Biochemist: Which surface does this nanobody cover on its target, an organic solvent tolerance-like N-terminal domain-containing protein from unclassified Rhodobacterales?

The target sequence: MNLGTRKVRAYGDADRFVVADNGGIYTRLRVAVSGNSVYIATATVLFRNGDAVTYQIDALIEQGTVSGAVDLPGGGRAIVHVDMLYRRRRNGKGVAVVTLQGLTA

The starting nanobody: QVQLAETGGGLVQPGGARTLSCAASESVSSLNTIGWYRQAPGKPRELVAEIKAFGAIKYGDSLKGRFTISRDNAANTVNLQMNNLAPEDTALYYCNAKTNYNGKPSDYWGQGTQVTVSS

This is the structural model for those sequences.
């Protein structure tokens, strides 16, 4: 499931992916990148019950690829939002597109 | 609380290979970081290899190329394949996991497993 798509520019960027109220229950998350490559520093996931988890990613995700998946703690979870701290590669190719994906099983 | 248990240590000849395994009480793919550290006598503990959230891998500066870290989700283990072992690799090897829940980072350590490389 697509949980949101954001454009990422050359400077450091912090974006919030707000998951729709009727979003499902997810067991894993991953990130798809297109247009340009993106260095992702952190992702912080807020769950509906008020708990949060912060992942230190510290990885360049090449455009045209999908990251590995992370299992959400406690199995299936409802997500309120995901805050990501990232920047695109500075290589003249312009804007990167980051898509947050939720997996249900 | 994340509980970690290492196996696979022991005596090995120089040039040999060995795989260490770390079993975790939580999904090895749900942790912020899971990996291996080592401590030789009289030296500080140092990073060997770690897997970060979403799969990024980092190796200690001097160890890349001889050691390979991987996750086995079916067994729920993190494995360290060590090749071309030398006496300098003799150390107590620790599994480590890191979490960051509700803004509170935590570290968890196993008991360690000894690897001894001797002629």
């Amino acid at each position: 499931m697509n949980l949101g798509t954001r454009k990422v520019r050359a400077y450091g960027d912090a974006d919030r992916f707000v998951v729709a109220d009727n979003g499902g229950i997810y067991t894993r998350l991953r990130v798809a990148v297109s247009g340009n490559s993106v260095y992702i520093a952190t992702a912080t996931v807020l769950f509906r019950n008020g708990d949060a988890v912060t992942y230190q990613i510290d990885a360049l995700i090449e455009q045209g690829t999908v990251s590995g998946a992370v299992d959400l703690p406690g199995g299936g979870r409802a997500i309120v939002h995901v805050d990501m701290l990232y920047r695109r590669r500075r290589n003249g190719k312009g804007v990167a597109v980051v898509t947050l994906q939720g997996l249900t099983a | 609380q994340v509980q970690l248990a290492e196996t696979g240590g022991g005596l090995v000849q120089p040039g040999g290979a060995r795989t260490l395994s770390c079993a975790a009480s939580e999904s090895v793919s749900s942790l912020n970081t899971i990996g291996w550290y080592r401590q030789a006598p009289g030296k500080p503990r140092e990073l060997v290899a770690e897997i970060k959230a979403f799969g990024a891998i980092k190796y200690g500066d001097s160890l890349k190329g001889r050691f390979t870290i991987s996750r086995d989700n079916a067994a729920n283990t993190v494995n360290l394949q060590m090749n071309n072992l030398a006496p300098e690799d003799t150390a107590l090897y620790y599994c480590n996991a890191k979490t960051n829940y509700n803004g509170k980072p935590s570290d968890y350590w196993g008991q360690g497993t000894q690897v001894t490389v001797s002629s």

Structural biologist: It covers an exposed strand around target residues A52 to Q56 and the neighbouring loops, including D71 and P73. Numbering is sequential along each chain, with no antibody scheme. Every structure here is computed, and every binding outcome is a prediction from a modelled interface.

Biochemist: Each mutant is made from the template, the best nanobody so far. K52 forms a salt bridge with target D58, F54 lies against target L29, R30, Y55, I57 and S67 to V70, and Y101 rests on target V53 and P73. Is K52->H/F54->L/Y101->S a gain or a loss?

Structural biologist: A large predicted loss. H52 trades the salt bridge for a hydrogen bond to target I57's backbone, L54 covers less surface, and S101 only grazes target A52. Losing the charge pair or the tyrosine ring could each contribute.

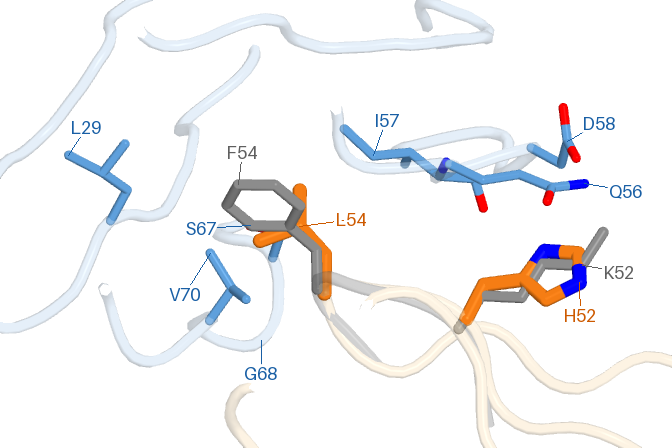
F54->L and K52->H near target I57, D58 and V70, with old side chains gray, new ones orange and target residues blue. In every panel, a dashed line is a polar contact in that particular model; the text follows the consensus of the predictions, so the two can differ.

Biochemist: In CDR3, N100 and N102 pair backbone to backbone with target T54 and A52, flanking Y101. What is your verdict on N100->F/Y101->R/N102->T?

Structural biologist: Unfavourable; predicted binding drops sharply. The backbone pairing survives and R101 still reaches target V53 and P73, but F100 leans on target Q56 instead of T54. Arginine may replace a ring poorly, though no substitution is isolated.

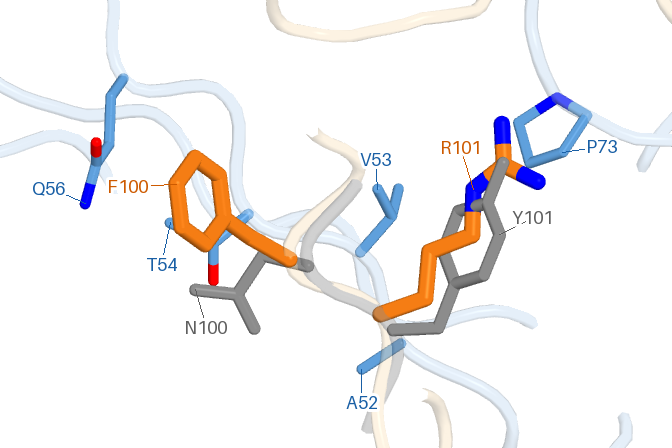
N100->F and Y101->R beside target V53, T54, Q56 and P73.

Biochemist: Characterise F54->V alone, replacing that broadly contacting CDR2 ring.

Structural biologist: Improved binding is predicted, and this becomes the template. V54 touches only target I57 and V70, giving up a backbone bond to target G68. However, binder A53 now reaches target V70, and binder S30's backbone bonds to target Y55. The smaller side chain probably lets its neighbours settle closer.

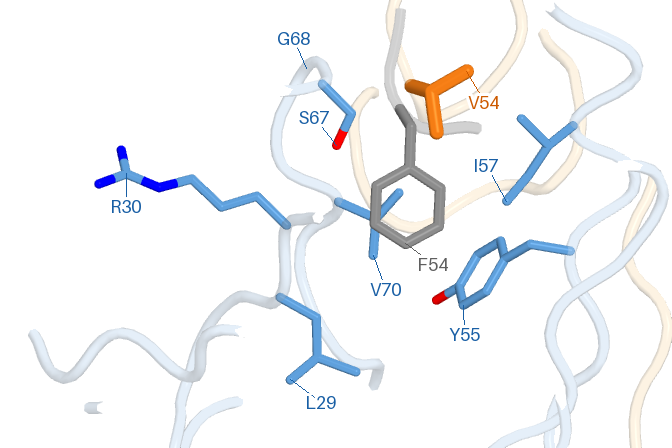
F54->V among target Y55, I57, G68 and V70.

Biochemist: Binder I57 has no steady contact, while V54 and Y101 sit on hydrophobic patches. Is V54->F/I57->K/Y101->R a gain or a loss?

Structural biologist: A loss, by prediction. F54 adds contact with target S67, K57 finds no partner, and R101 keeps the tyrosine's contacts. Binder S30's bond to target Y55 disappears, consistent with the ring undoing the closer fit, although the other substitutions may matter.

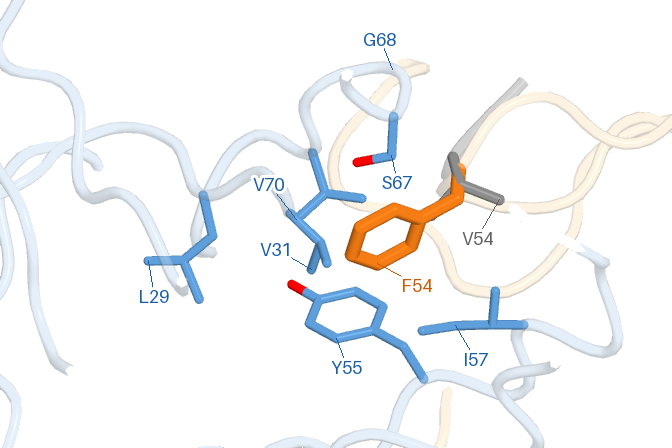
V54->F near target I57, S67 and V70.

Biochemist: In CDR1, S29 pairs with target D71's backbone. What verdict for S29->M/Y101->F/N102->P, which also alters the CDR3 contacts with target V53, P73 and A52?

Structural biologist: Strongly unfavourable in the prediction, with no reliable docking. Proline lacks a backbone NH and could disrupt pairing with target A52, but that is only a suspicion.

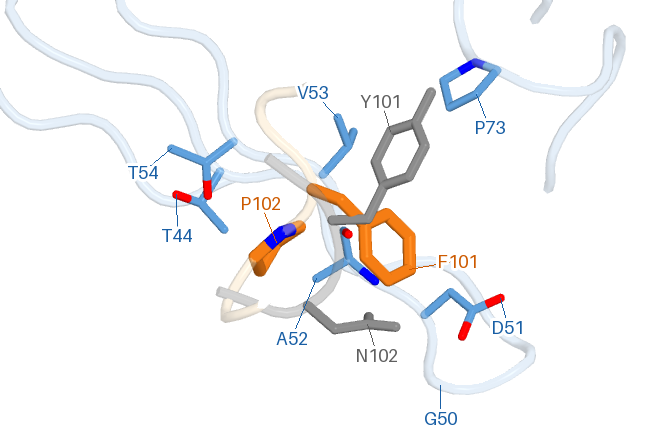
Y101->F and N102->P overlaid on the template's pose, near target A52, V53 and P73.

Biochemist: Characterise S29->G/S30->T/N102->H. Both serines touch target D71, and N102 holds target A52.

Structural biologist: Severely impaired binding is predicted. The complex is too uncertain to read contacts from, though disturbing CDR1 and CDR3 together may loosen both anchors.

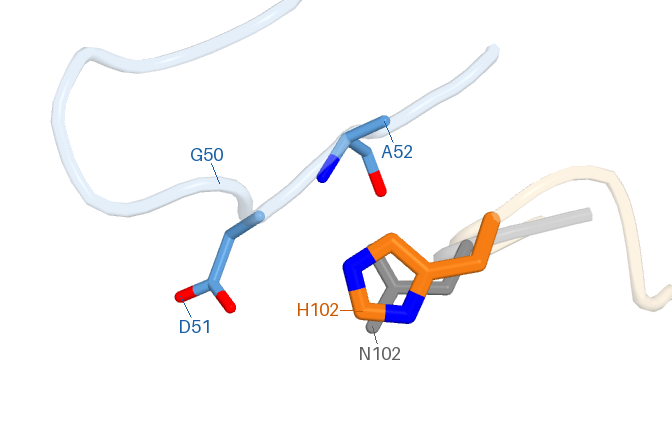
N102->H beside target G50, D51 and A52.

Biochemist: S30 bonds to target Y55, N100 to target T54, and Y101 covers target V53 and P73. Gain or loss for S30->T/N100->L/Y101->V?

Structural biologist: A heavy computed loss, without a trustworthy binding position. Valine may be too short to span the tyrosine's patch, and threonine may crowd position 30.

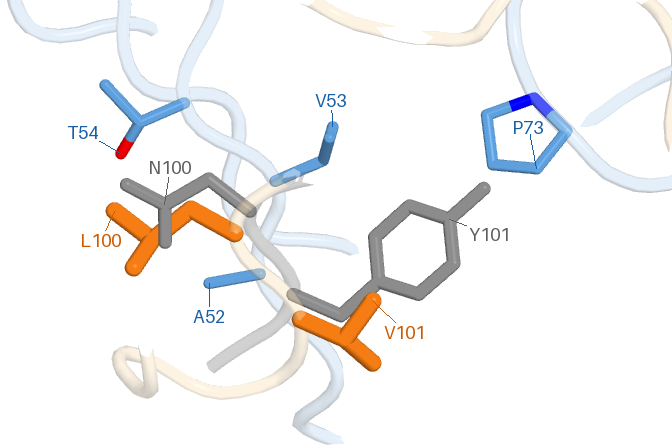
N100->L and Y101->V near target V53, T54 and P73.

Biochemist: S27 hydrogen-bonds to target D71. Your verdict on S27->A/N100->K/Y101->W, again changing the residues over target T54, V53 and P73?

Structural biologist: Unfavourable; expected binding falls steeply, and the placement is unresolved. Alanine removes the hydroxyl and tryptophan adds bulk, but this mutant cannot separate their effects from the lysine's.

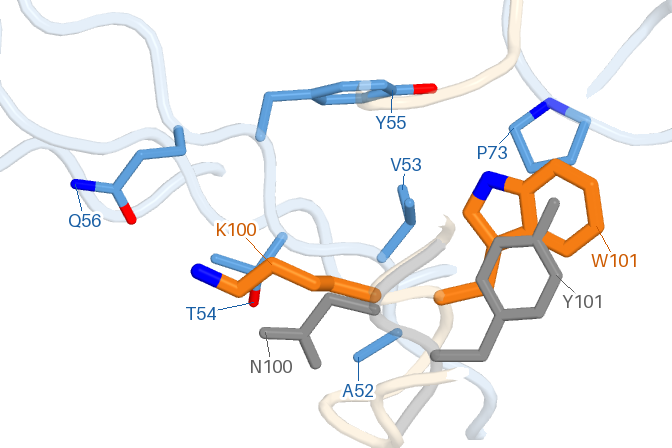
Y101->W and N100->K overlaid on the template's pose, near target V53, T54 and P73.

Biochemist: Characterise N102->D alone. The asparagine bonds to target A52's backbone.

Structural biologist: Impaired binding is predicted. The bonds to A52 remain, but the new carboxylate sits close to target D51. With shape nearly unchanged, charge repulsion is the likely cost.

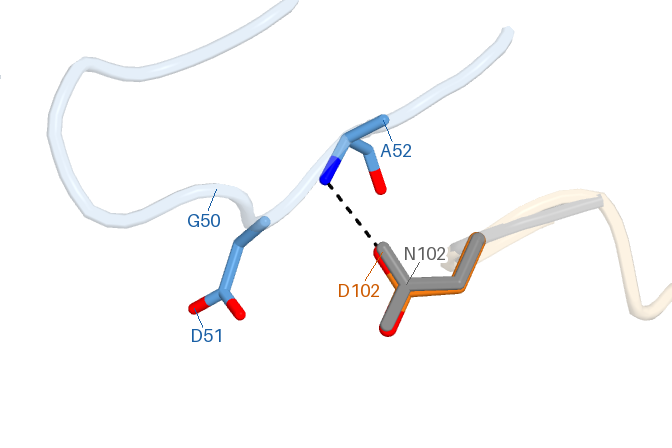
N102->D beside target D51 and A52.

Biochemist: And N102->Y, at that same contact with target A52: gain or loss?

Structural biologist: A large predicted loss. Y102 touches and hydrogen-bonds to target D51 and keeps the backbone pairing, but loses the side-chain bond to A52. A compact, neutral polar group seems to suit this strand better.

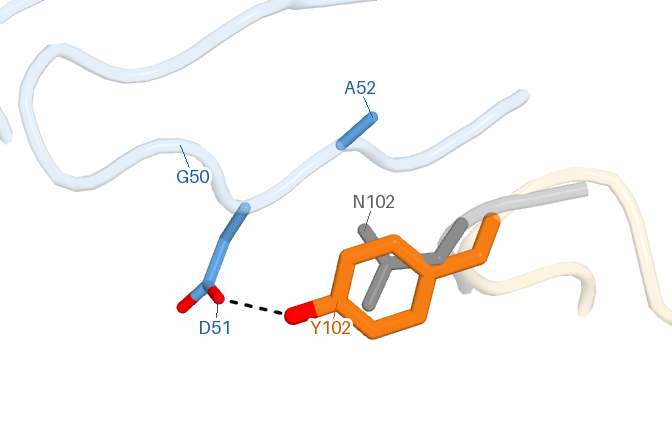
N102->Y beside target D51 and A52.

Biochemist: What verdict for S27->K, replacing the hydroxyl that bonds to target D71?

Structural biologist: Neutral; predicted binding is about flat, so the template stays. K27 lies against D71 without a salt bridge. Binder S29 trades its backbone pairing with D71 for another hydrogen bond to it, perhaps compensating, and binder Y101 slips off target P73.

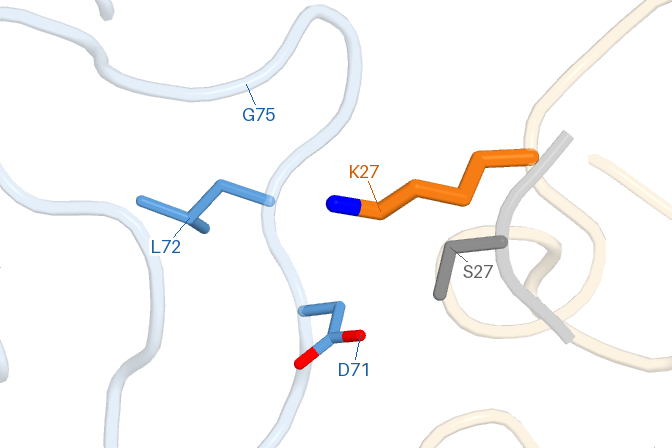
S27->K near target D71, L72 and G75.

Biochemist: Characterise S30->E. The serine touches target D71, and its backbone bonds to target Y55.

Structural biologist: Greatly impaired, the prediction says, with no dependable arrangement of the complex. A longer, acidic side chain beside D71 plausibly brings both crowding and repulsion.

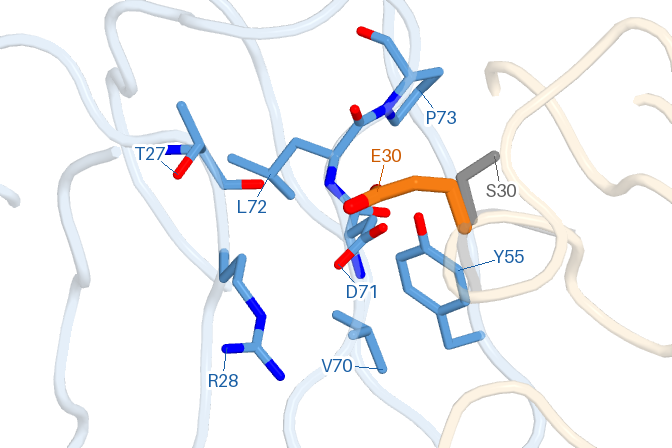
S30->E overlaid on the template's pose, near target Y55, D71 and P73.

Biochemist: Is S30->Y, in that spot between target Y55 and D71, a gain or a loss?

Structural biologist: A large modelled loss. The ring reaches target D71 and P73, but the bond to Y55 goes, as do the bonds from binder S27 and S29 to D71. Its bulk probably pushes CDR1 out of register.

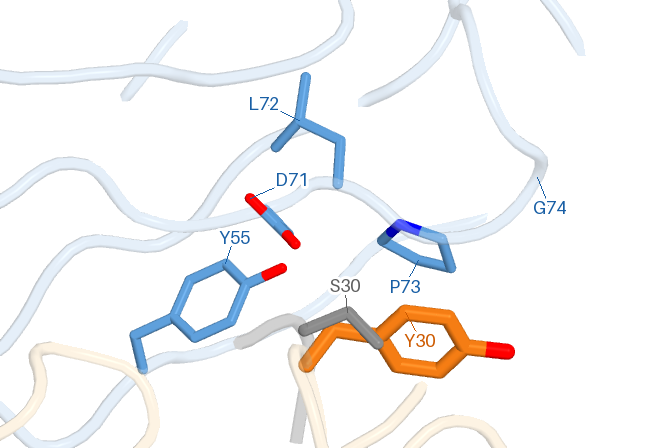
S30->Y among target Y55, D71 and P73.

Biochemist: Your verdict on S29->P, where the serine's backbone pairs with target D71?

Structural biologist: Neutral; computed binding hardly moves, and the template stands. P29 keeps the pairing, presumably through its carbonyl, although binder S30 loses its bond to target Y55. This position seems to contribute mainly through its backbone.

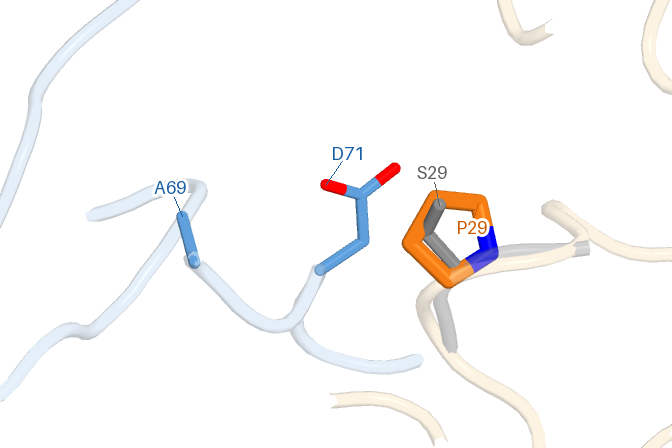
S29->P near target A69 and D71.

Biochemist: Characterise Y101->W alone, on target V53 and P73.

Structural biologist: Badly impaired binding is predicted, and no convincing pose emerges. The larger indole may not fit where tyrosine does. This substitution could suffice to explain the earlier mutant containing it.

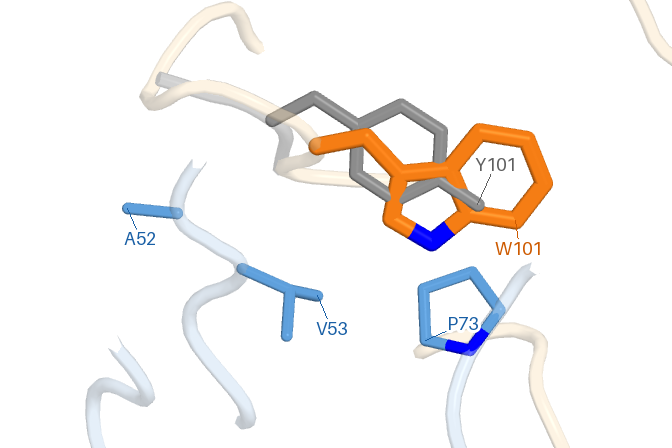
Y101->W overlaid on the template's pose, near target A52, V53 and P73.

Biochemist: S30->R puts a positive charge where serine touches target D71. Gain or loss?

Structural biologist: A large predicted loss. R30 stretches along target D71, L72 and P73, bonding to L72's backbone without forming a salt bridge. Binder S27's bond and S29's backbone pairing with D71 vanish, as with tyrosine, suggesting that size matters more than charge.

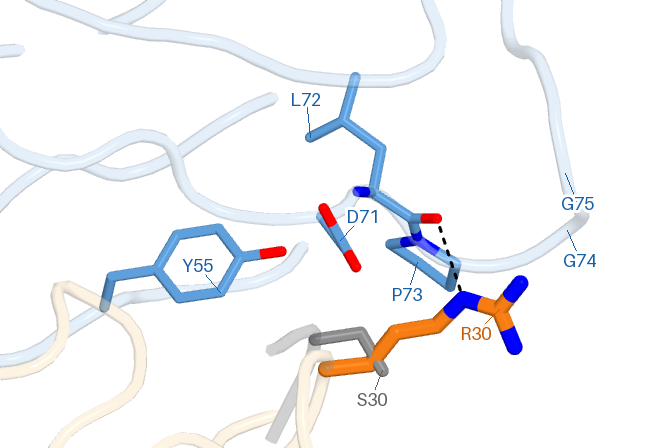
S30->R along target D71, L72 and P73.

Biochemist: S29 and S30 touch target D71, while A53 touches target Y55 and V70. What verdict for S29->R/S30->G/A53->L?

Structural biologist: Favourable; predicted binding rises, making this the template. R29 keeps the backbone pairing, G30 makes only glancing contact, and L53 rests on Y55 and V70. Binder E26 now meets target P73 and G74's backbone, and binder N32 bonds to target T54's backbone. Binder K52 loses its salt bridge, and V54 leaves target V70. Glycine may let CDR1 approach while leucine fills a hydrophobic patch, but neither is tested alone.

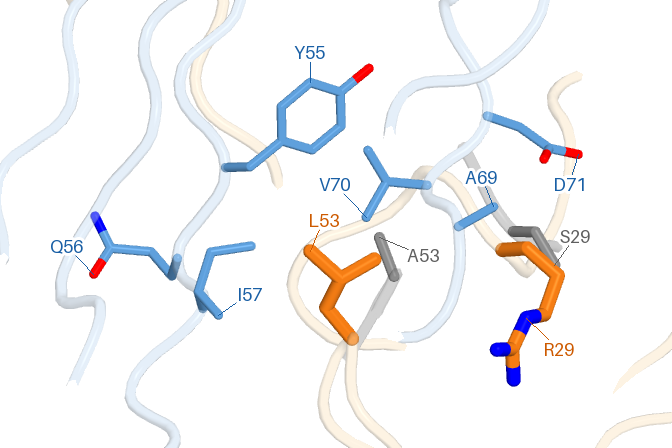
A53->L and S29->R near target Y55, V70 and D71.

Biochemist: Characterise G30->L, where glycine just brushes target Y55 and D71.

Structural biologist: Impaired binding is expected. L30 contacts target L72 and P73, while binder E26 loses its hold on target P73 and G74. Again, a large side chain here appears to displace more useful contacts.

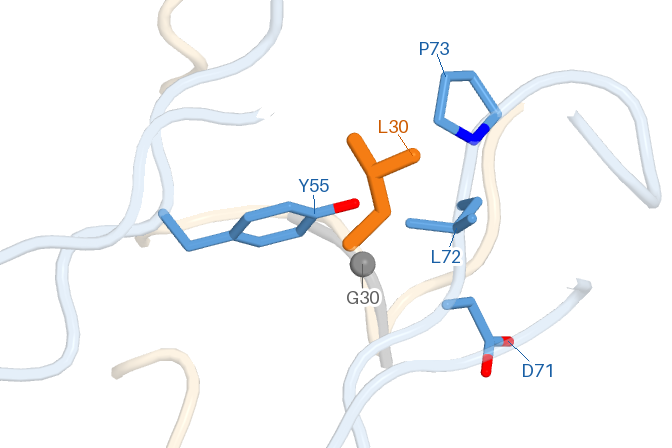
G30->L near target D71, L72 and P73.

Biochemist: N100 lies against target T54 and pairs with its backbone. Is N100->E a gain or a loss?

Structural biologist: Seemingly neither; the prediction is a wash, and the template is kept. E100 preserves both interactions, so the main chain probably does most of the work.

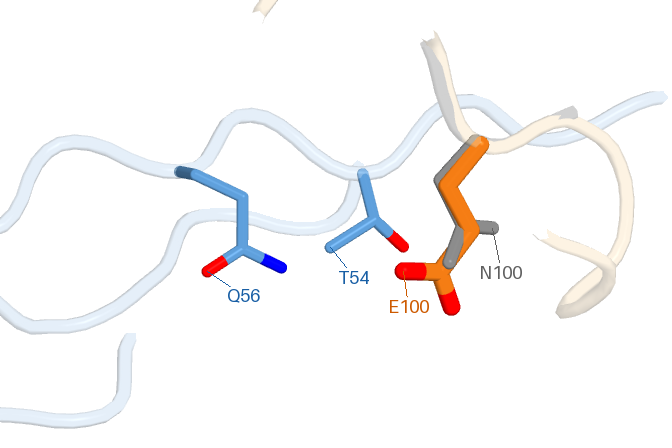
N100->E beside target T54 and Q56.

Biochemist: Which design comes out best overall?

Structural biologist: The one carrying S29->R/S30->G/A53->L/F54->V. Its modelled interface is confident, and its predicted binding is far better than the starting nanobody's.

Its sequence: QVQLAETGGGLVQPGGARTLSCAASESVRGLNTIGWYRQAPGKPRELVAEIKLVGAIKYGDSLKGRFTISRDNAANTVNLQMNNLAPEDTALYYCNAKTNYNGKPSDYWGQGTQVTVSS

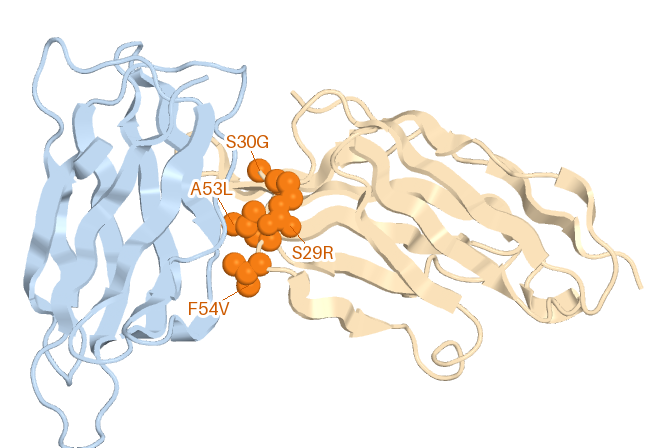
The final complex, with the target pale blue, the binder pale orange and side chains that differ from the start as orange spheres.

Biochemist: So what does this target want from a binder?

Structural biologist: The predictions favour backbone pairing along its exposed strand, from binder positions 100 and 102 to target T54 and A52, supported by binder N32. Position 100 accepts asparagine or glutamate, position 102 prefers asparagine, and tyrosine at 101 covers target V53 and P73 better than anything tried.

In CDR1, they favour a backbone bond from position 29 to target D71, with a tolerant side chain, and glycine or serine at 30. Binder S27 and E26 add bonds to target D71 and G74. In CDR2, they favour aliphatic residues: valine at 54 against target I57 and, less certainly, leucine at 53 against target Y55 and V70.

The things to avoid are bulk at 30, tryptophan at 101, tyrosine at 102, and acidic side chains at 30 or 102, which lie near target D71 and D51.